Recognition of a DUF600 Domain-Containing Protein by a Small Designed Binder

The target is a DUF600 domain-containing protein from Planctomycetia, and the binder is a 90-residue miniprotein. Both the structures and the verdicts on binding described here were computed; none was measured.

Target sequence: MTTQSLIDLQDRIVVTTANAIKGEWDAAVIDIEIDHVDGEQTENCLALSFRLQQGDWKRSSFQLPFECYDLFVTLRDASSGQRWTSCTLEFDSNGKYNFGYSYEPPRRLNGIHDDEAMLKNYLPGSFS

Starting binder sequence: SLDELRRELQQLLGDEGEDLHIIPSPTDPNEVIVNRSRGDGRASVALRRSGNRIRVSLLEAENMPIEEIERFQYAARQVFRNGLRLALVR

In silico complex, binder last:
Amino acid sequence: MTTQSLIDLQDRIVVTTANAIKGEWDAAVIDIEIDHVDGEQTENCLALSFRLQQGDWKRSSFQLPFECYDLFVTLRDASSGQRWTSCTLEFDSNGKYNFGYSYEPPRRLNGIHDDEAMLKNYLPGSFS
Amino acid sequence: SLDELRRELQQLLGDEGEDLHIIPSPTDPNEVIVNRSRGDGRASVALRRSGNRIRVSLLEAENMPIEEIERFQYAARQVFRNGLRLALVR
Repeated sequence: MTTQSLIDLQDRIVVTTANAIKGEWDAAVIDIEIDHVDGEQTENCLALSFRLQQGDWKRSSFQLPFECYDLFVTLRDASSGQRWTSCTLEFDSNGKYNFGYSYEPPRRLNGIHDDEAMLKNYLPGSFS
Repeated sequence: SLDELRRELQQLLGDEGEDLHIIPSPTDPNEVIVNRSRGDGRASVALRRSGNRIRVSLLEAENMPIEEIERFQYAARQVFRNGLRLALVR
């Protein structure tokens, strides 16, 4: 996949995801894990939106559309020879976004929920 | 049966598993919706098989810590995967 095609895919993911958020929002965080579990490709998503109210982030959840899961799978498959196991997409209502990838065993698909060293902070943070 | 799957889910969740409901999707035979409520906390998760893929979607979460949501998604997937051998639904 060319660099421009990758950027176009990322842009499409952000737009498709943003269009799925109901109500008013200022930022969003999507954390998706994709890996093979017991011989089947398993996809697990936390899709969170945030609204800034009186200096505090109010968190909501929303449903990631099926077509957006397919776009994330396409993004994963575009990597030659190595596929990420988790992706964190952060974006704001102004159109800034960032994709982060991990190739480590995915935490949620492996049932790691109570290990404080591995807990994630899902707040909109350094993404200004 | 769905009631058997609900009981398995209850055992996996322990105290977090009060007031569980597993509802087959009215529009997709490969999808179930798992609802949980306790006090003012609630969550809904959709689990769907699409081809050779299993998809776990968070439909709703209110008044629930994120780690509790993650445990709920994982437990629901484990039970759903065990029931995905479609002969068990019959």

The starting design sat on the target with two elements. Its fourth strand ran beside the target strand containing Gln41, Glu43 and Cys45, joined by backbone hydrogen bonds from Ile54 and Val56. From the same strand, binder Arg53 and Arg55 formed salt bridges with target Glu43 and Asp70, while Arg55 also lay against the aromatic rings of Phe66 and Tyr69. The second element, a helix, covered a target loop: binder Tyr74 packed on Leu109, Asn110, Gly111 and His113. Further along it, Arg81 paired with target Asp38. Between these elements, binder Ile66 rested on target Leu48, Arg59 and Tyr122. This was the first working design, and each candidate below was compared with the working design of its moment.

Candidate 1. The substitutions were R53H and A61E, both in the binder's fourth strand. The candidate ranked worse, and the working design was kept. Arg53 had packed on target Gln41 and formed salt bridges with Glu43 and Asp70. His53 kept the Gln41 contact and a hydrogen bond to Glu43, but lost Asp70. At position 61, a backbone hydrogen bond to target Ser61 gave way to a salt bridge between Glu61 and Arg59. The weaker charge pairing at position 53 may have outweighed that new bridge, though the two changes were not separated.

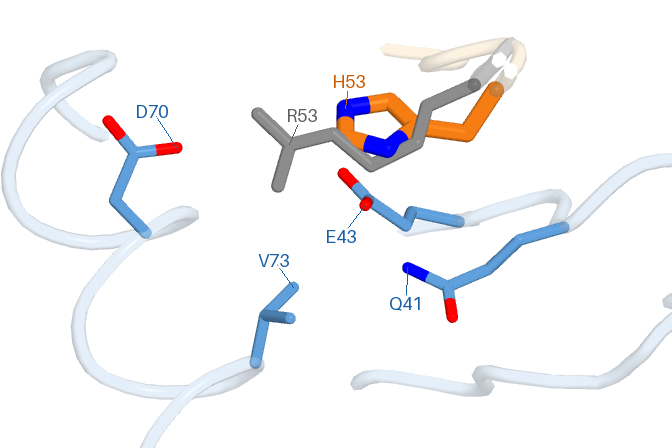
Close-up of R53H, with the old side chain in gray, the new one in orange and target residues Gln41, Glu43, Asp70 and Val73 in blue. Throughout, dashed lines are the polar contacts of just the one model drawn; the text counts only contacts that most of the models share.

Candidate 2. Two helix residues changed, through E67A and Y74T. Predicted binding was reduced, so neither substitution was carried forward. Glu67 had made only slight contact with target His113, and Ala67 made none that lasted. Tyr74 had covered Leu109, Asn110, Gly111 and His113; Thr74 kept only His113, which it packed against and hydrogen-bonded. A likely reason is size: threonine is too small to replace the broad surface of a tyrosine ring.

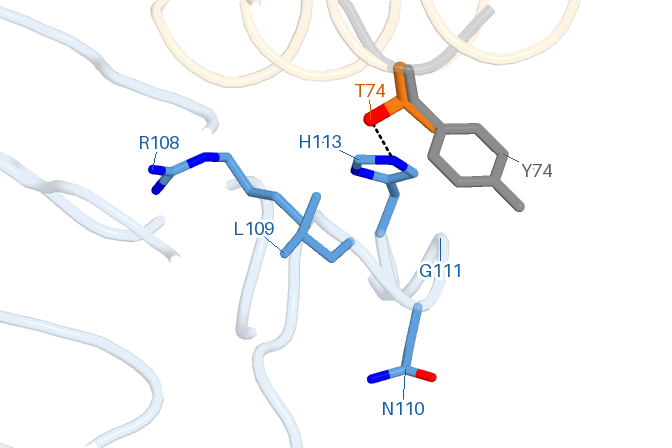
Close-up of Y74T beside target residues Arg108, Leu109, Asn110, Gly111 and His113.

Candidate 3. This candidate combined R48H, L58Q and R71L. It was expected to be a weaker binder than the working design, which stayed in place. His48 still packed on target Phe66, as Arg48 had, and Leu71 still packed on His113, as Arg71 had. In the fourth strand, Leu58 had packed on Ser61, whereas Gln58 made only glancing contacts with Cys45, Ser61, Phe62 and Gln63. Elsewhere, binder Arg85 gained a salt bridge with Asp38, and Tyr74 lost its contact with Asn110. The polar side chain at position 58 is a plausible weak point, but the contacts do not settle the matter.

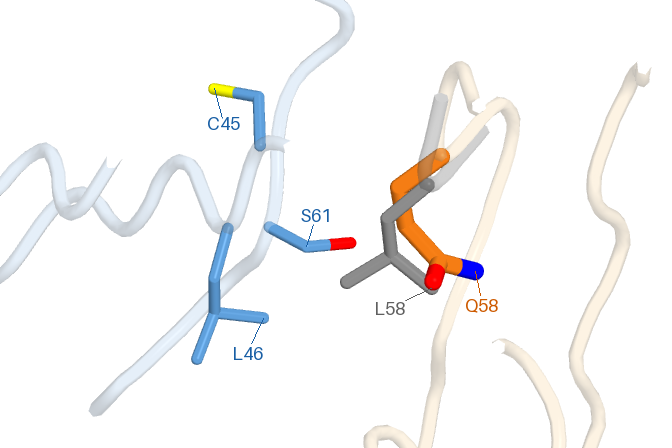
Close-up of L58Q beside target residues Cys45, Leu46 and Ser61.

Candidate 4. I54L and V56I exchanged one aliphatic side chain for another in the fourth strand, and E70S shortened a helix residue. The candidate ranked better and became the new working design. Leu54 kept its backbone hydrogen bonds to target Gln41 and Glu43 and its packing on Thr42, losing only Glu40. Ile56 kept all the contacts of Val56. The larger change was at position 70, where Glu70 had bridged to Arg107, hydrogen-bonded Tyr122 and packed on Leu46, Arg108 and His113. Ser70 instead hydrogen-bonded His113 and packed on it and on Met118, which binder Ile66 now also reached. The smaller serine may have eased this closer packing around Met118, but the gain belongs to the three substitutions together.

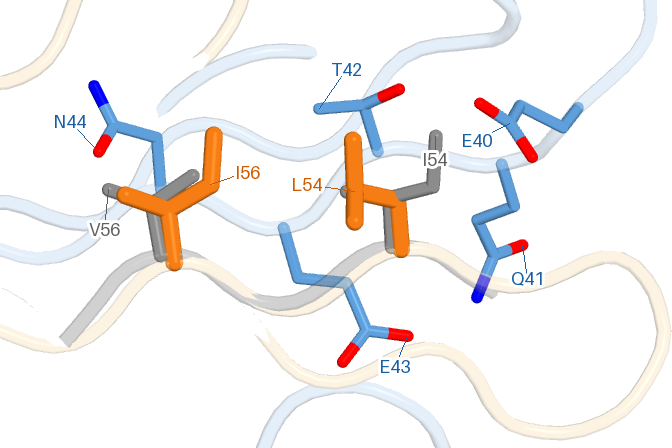
Close-up of V56I and I54L beside target residues Glu40, Gln41, Thr42, Glu43 and Asn44.

Candidate 5. The substitutions were E60K in the strand and Y74R and R81E in the helix. Together they were predicted to be strongly deleterious, and the working design was retained. Lys60 made no lasting contact, where Glu60 had only brushed Ser61. Arg74 still packed on target Gly111 and His113 but lost Leu109 and Asn110, and Arg77 lost its packing on Leu109. At position 81, the salt bridge with Asp38 disappeared and Glu81 lay near Glu40, a residue of like charge. That reversal of charge beside an acidic patch probably contributed to the large drop.

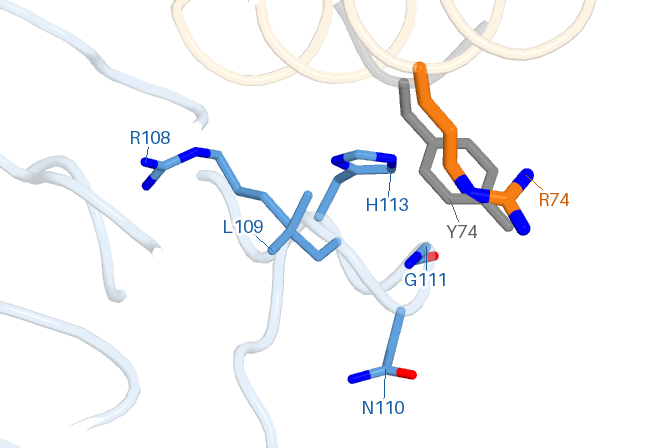
Close-up of Y74R beside target residues Arg108, Leu109, Asn110, Gly111 and His113.

Candidate 6. Here N52R, R71L and R77H were introduced together. Predicted binding was essentially unchanged, and the substitutions were not adopted. Asn52 had hydrogen-bonded the backbone of target Gly39 and packed on Glu40; Arg52 kept only the backbone pairing with Gln41. Leu71 held the contact with His113. His77 gave up both the packing on Leu109 and the hydrogen bond to its backbone, and packed on Val37 instead. Arg81 also moved its packing from Asp38 to Val37. The new contacts at Val37 may have offset those lost.

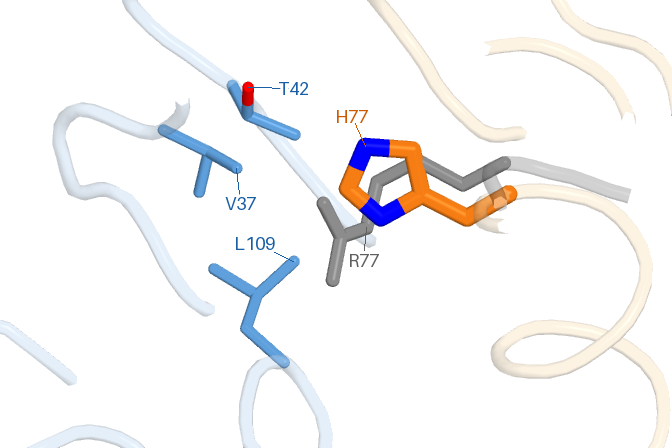
Close-up of R77H beside target residues Val37, Thr42 and Leu109.

Candidate 7. L54F, P65I and R71F each introduced a larger hydrophobic side chain or an aromatic one. The result ranked worse, leaving the working design as it was. Phe54 kept the backbone hydrogen bonds to target Gln41 and Glu43 but lost the packing on Thr42, and neighboring Ile56 lost its backbone bond with Cys45. Ile65 touched Arg59 as lightly as Pro65 had, and Phe71 still packed on His113. The bulk of phenylalanine at position 54 may have disturbed the strand pairing, although the other two changes cannot be excluded.

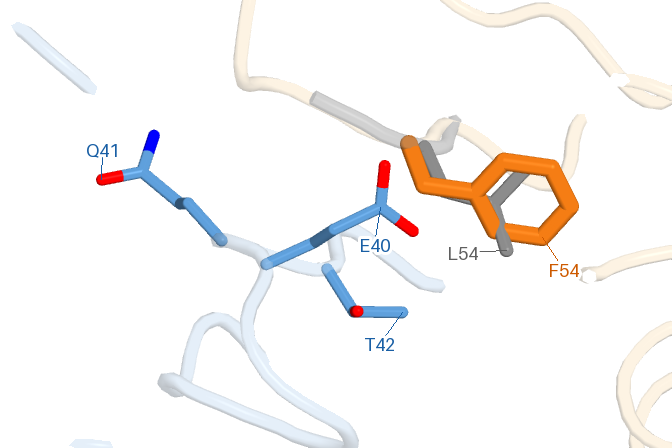
Close-up of L54F beside target residues Glu40, Gln41 and Thr42.

Candidate 8. The set was N52L, L58D and Y74W, spanning the loop, strand and helix. It ranked far worse and was set aside. The prediction no longer placed the binder reliably on the target, so no new contacts can be described. In the working design, Asn52 had bonded with Gly39 and Gln41, Leu58 had packed on Ser61, and Tyr74 had covered the loop from Leu109 to His113. Putting a negative charge in place of greasy Leu58 is a reasonable suspect, but no single substitution can be blamed.

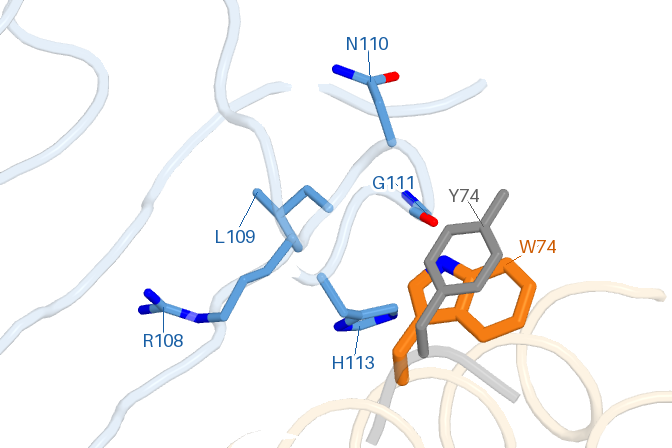
Close-up of Y74W beside target residues Arg108, Leu109, Asn110, Gly111 and His113.

Candidate 9. L58Q returned, this time with R71Q and Q73I. The combination was predicted to diminish binding severely, and the working design stood. Once more the model gave no dependable placement. Before the change, Leu58 had packed on target Ser61, Arg71 on His113, and Gln73 had hydrogen-bonded both Asn44 and the backbone of Cys45. An isoleucine side chain cannot form hydrogen bonds, so the loss at position 73 may have added to the cost of a polar residue at position 58.

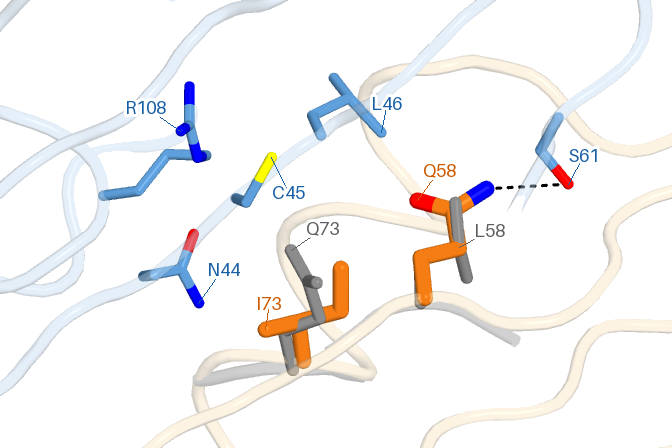
Close-up of L58Q and Q73I beside target residues Asn44, Cys45, Leu46, Ser61 and Arg108.

Candidate 10. E31L and R49I lay on neighboring binder strands, and P65Q in a loop. Together they were predicted to be neutral and were not carried forward. Leu31 packed on target Phe66, which Glu31 had only grazed, while Ile49 lost the salt bridge that Arg49 had made with Glu40. Gln65 still made only slight contact with Arg59. Ser57 exchanged its hydrogen bond to Tyr69 for packing on Phe66. Added hydrophobic contact at Phe66 may have balanced the lost charge pair.

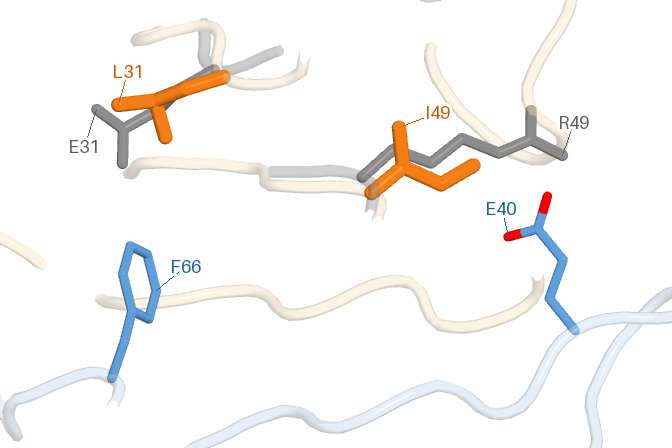
Close-up of R49I and E31L beside target residues Glu40 and Phe66.

Candidate 11. The substitutions were L54Y, R55F and Y74T. This was expected to be a weaker binder, and the working design did not change. Tyr54 kept the contacts of Leu54 with target Gln41, Thr42 and Glu43. Phe55 still packed on Phe66 and Tyr69, and on Glu43, but could not maintain the salt bridges with Glu43 and Asp70. Thr74 lost all the packing of Tyr74, keeping just a hydrogen bond to the backbone of Arg108. Ile56, Ser70 and Arg77 each lost a contact as well. The missing charge at 55 and the missing ring at 74 both fit the decline.

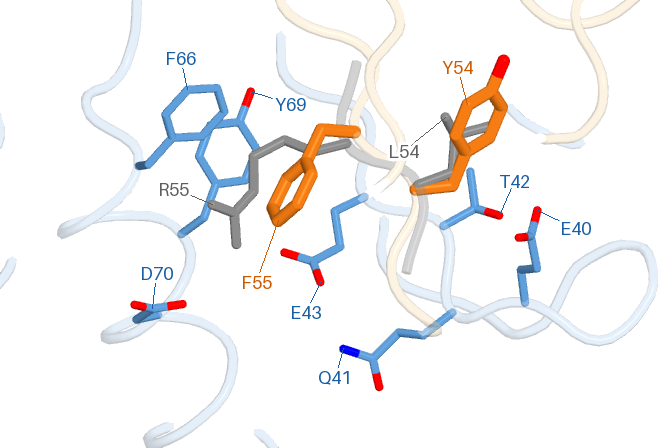
Close-up of L54Y and R55F beside target residues Glu40, Gln41, Thr42, Glu43, Phe66, Tyr69 and Asp70.

Candidate 12. Two charged helix residues became leucine, through E67L and R81L. The pair ranked worse and was not kept. Leu67 packed on target His113 and Asp115, more contact than Glu67 had made, but Ser70 lost its packing on His113. Leu81 only skimmed Asp38, where Arg81 had formed a salt bridge. Loss of that positive charge next to an acidic residue is the simplest explanation, though position 67 was not tested separately.

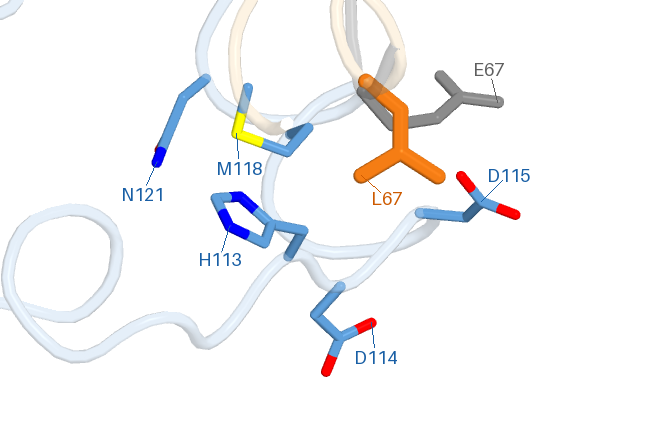
Close-up of E67L beside target residues His113, Asp114, Asp115, Met118 and Asn121.

Candidate 13. R53Q and R55A removed both strand arginines, while E67D shortened a helix acid. Predicted binding was greatly reduced, and the working design was kept. Gln53 packed on target Gln41 and Glu43 and hydrogen-bonded Glu43, and Ala55 stayed against Glu43, Phe66 and Tyr69. All the salt bridges to Glu43 and Asp70 from these positions were gone. Asp67 packed on Asp115, a residue of like charge. Small gains by Ser57 at Tyr69 and Gln73 at Asn44 did not compensate. Losing two positive charges opposite two acids probably mattered most.

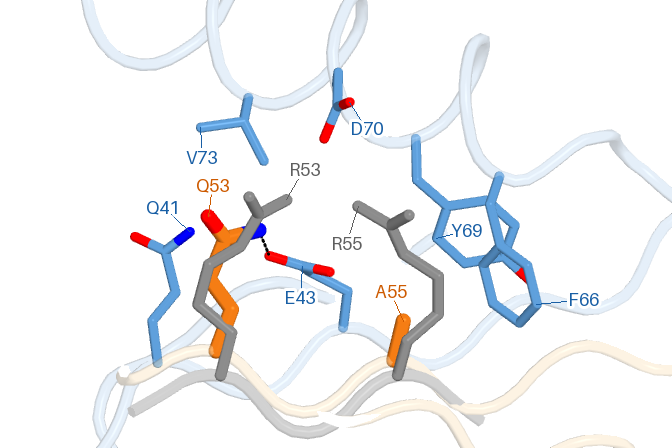
Close-up of R55A and R53Q beside target residues Gln41, Glu43, Phe66, Tyr69, Asp70 and Val73.

Candidate 14. N52K, S57V and R77Q altered the loop, strand and helix. This candidate was predicted to boost binding and became the working design. Lys52 kept the backbone pairing with target Gln41 but lost Gly39 and Glu40. Val57 replaced a hydrogen bond to Tyr69 with packing on Gln63, Phe66 and Tyr69. Gln77 kept the hydrogen bond to the backbone of Leu109 and packed on Thr42 instead of Leu109. Arg81 gained a salt bridge with Glu40 and contacts with Val37, while Ile56 lost its backbone bond with Cys45. Hydrophobic Val57 suits the aromatic pair it faces, which may account for part of the gain.

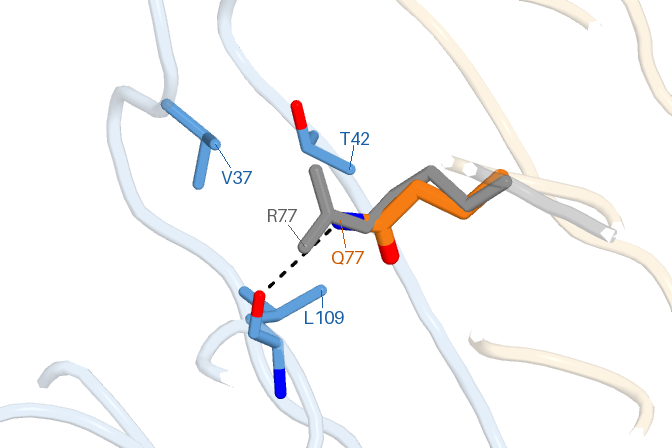
Close-up of R77Q beside target residues Val37, Thr42 and Leu109.

Candidate 15. The substitutions were P65R in a loop and F80Y near the end of the helix. Predicted binding was improved, and both were carried forward. Arg65 touched target Arg59 as lightly as Pro65 had. Phe80 had made no steady contact, whereas Tyr80 packed on Glu40 and hydrogen-bonded it. The added hydroxyl, a polar partner for an acidic residue, is the likelier source of the improvement, although P65R was not tested apart from it.

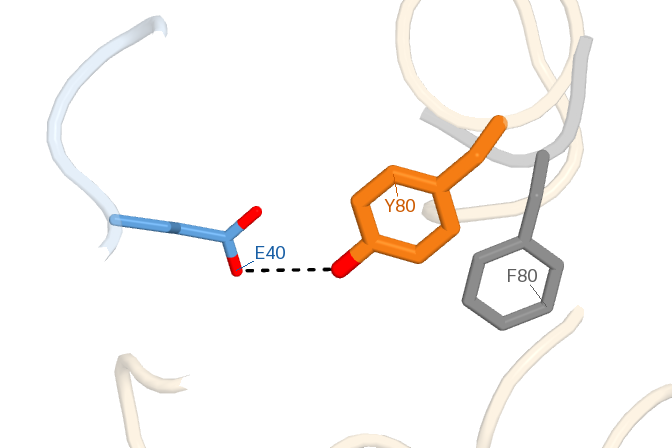
Close-up of F80Y beside target residue Glu40.

Candidate 16. A46M, I66V and E67L all changed side chains toward or within the hydrophobic class. The candidate ranked worse, and the working design remained. Met46 gained packing on target Phe66, and Leu67 packed on His113 in place of an acid lying near Asp115. Val66, however, kept only Arg59, losing the contacts of Ile66 with Met118 and Tyr122. Tyr80 lost Glu40, and Gln77 lost the backbone of Leu109, while Arg53 regained a salt bridge with Asp70. The shorter valine may have filled the site less well, which would fit the lost contacts.

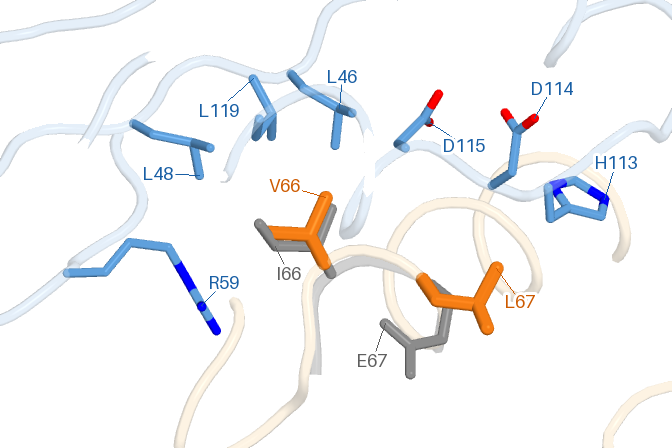
Close-up of I66V and E67L beside target residues Leu46, Leu48, Arg59, His113, Asp114, Asp115 and Leu119.

The best design overall was therefore the one reached with P65R and F80Y. It differs from the start by N52K, I54L, V56I, S57V, P65R, E70S, R77Q and F80Y. It ranked far better than the starting design, and its interface was predicted with confidence.

Final binder sequence: SLDELRRELQQLLGDEGEDLHIIPSPTDPNEVIVNRSRGDGRASVALRRSGKRLRIVLLEAENMRIEEISRFQYAAQQVYRNGLRLALVR

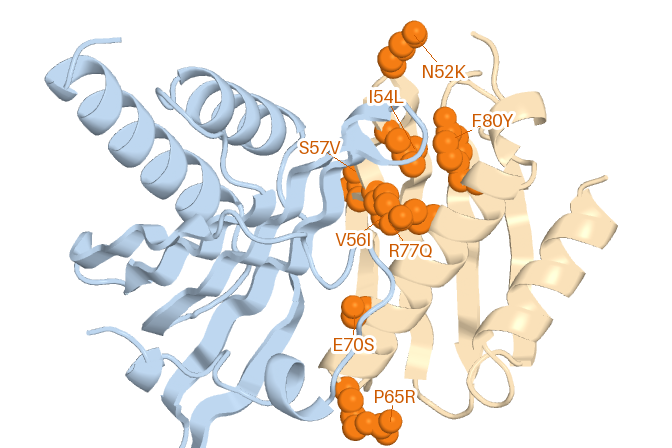
The whole final complex, with the target in pale blue, the binder in pale orange and the side chains that differ from the start shown as orange spheres.

What this target wants from a binder

The predictions favor a strand that pairs with target Gln41 and Glu43 and carries positive charge toward Glu43 and Asp70. Arginine at 53 and 55 meets that need; every candidate that replaced either one ranked worse, always alongside other changes. Between and beyond them, aliphatic residues suit positions 54 and 56, and valine at 57 suits Phe66 and Tyr69. Leucine is favored at 58, since all three candidates with a polar or charged residue there lost ground.

On the helix, tyrosine at 74 is the clearest preference: threonine, arginine and tryptophan all appeared in weaker candidates. Isoleucine at 66 reaches Met118 and Tyr122, and serine at 70 sits well by His113. Glutamine at 73 and 77 can hydrogen-bond the target's backbone. Near Asp38 and Glu40, the predictions favor arginine at 81 and tyrosine at 80.

Position 71 seems more tolerant, as leucine there kept its contact with His113 in a neutral candidate. The things to avoid are negative charge near Glu40, loss of the strand arginines, and polar residues at 58. Because substitutions were always tested in groups, these preferences are best treated as leads to test one at a time.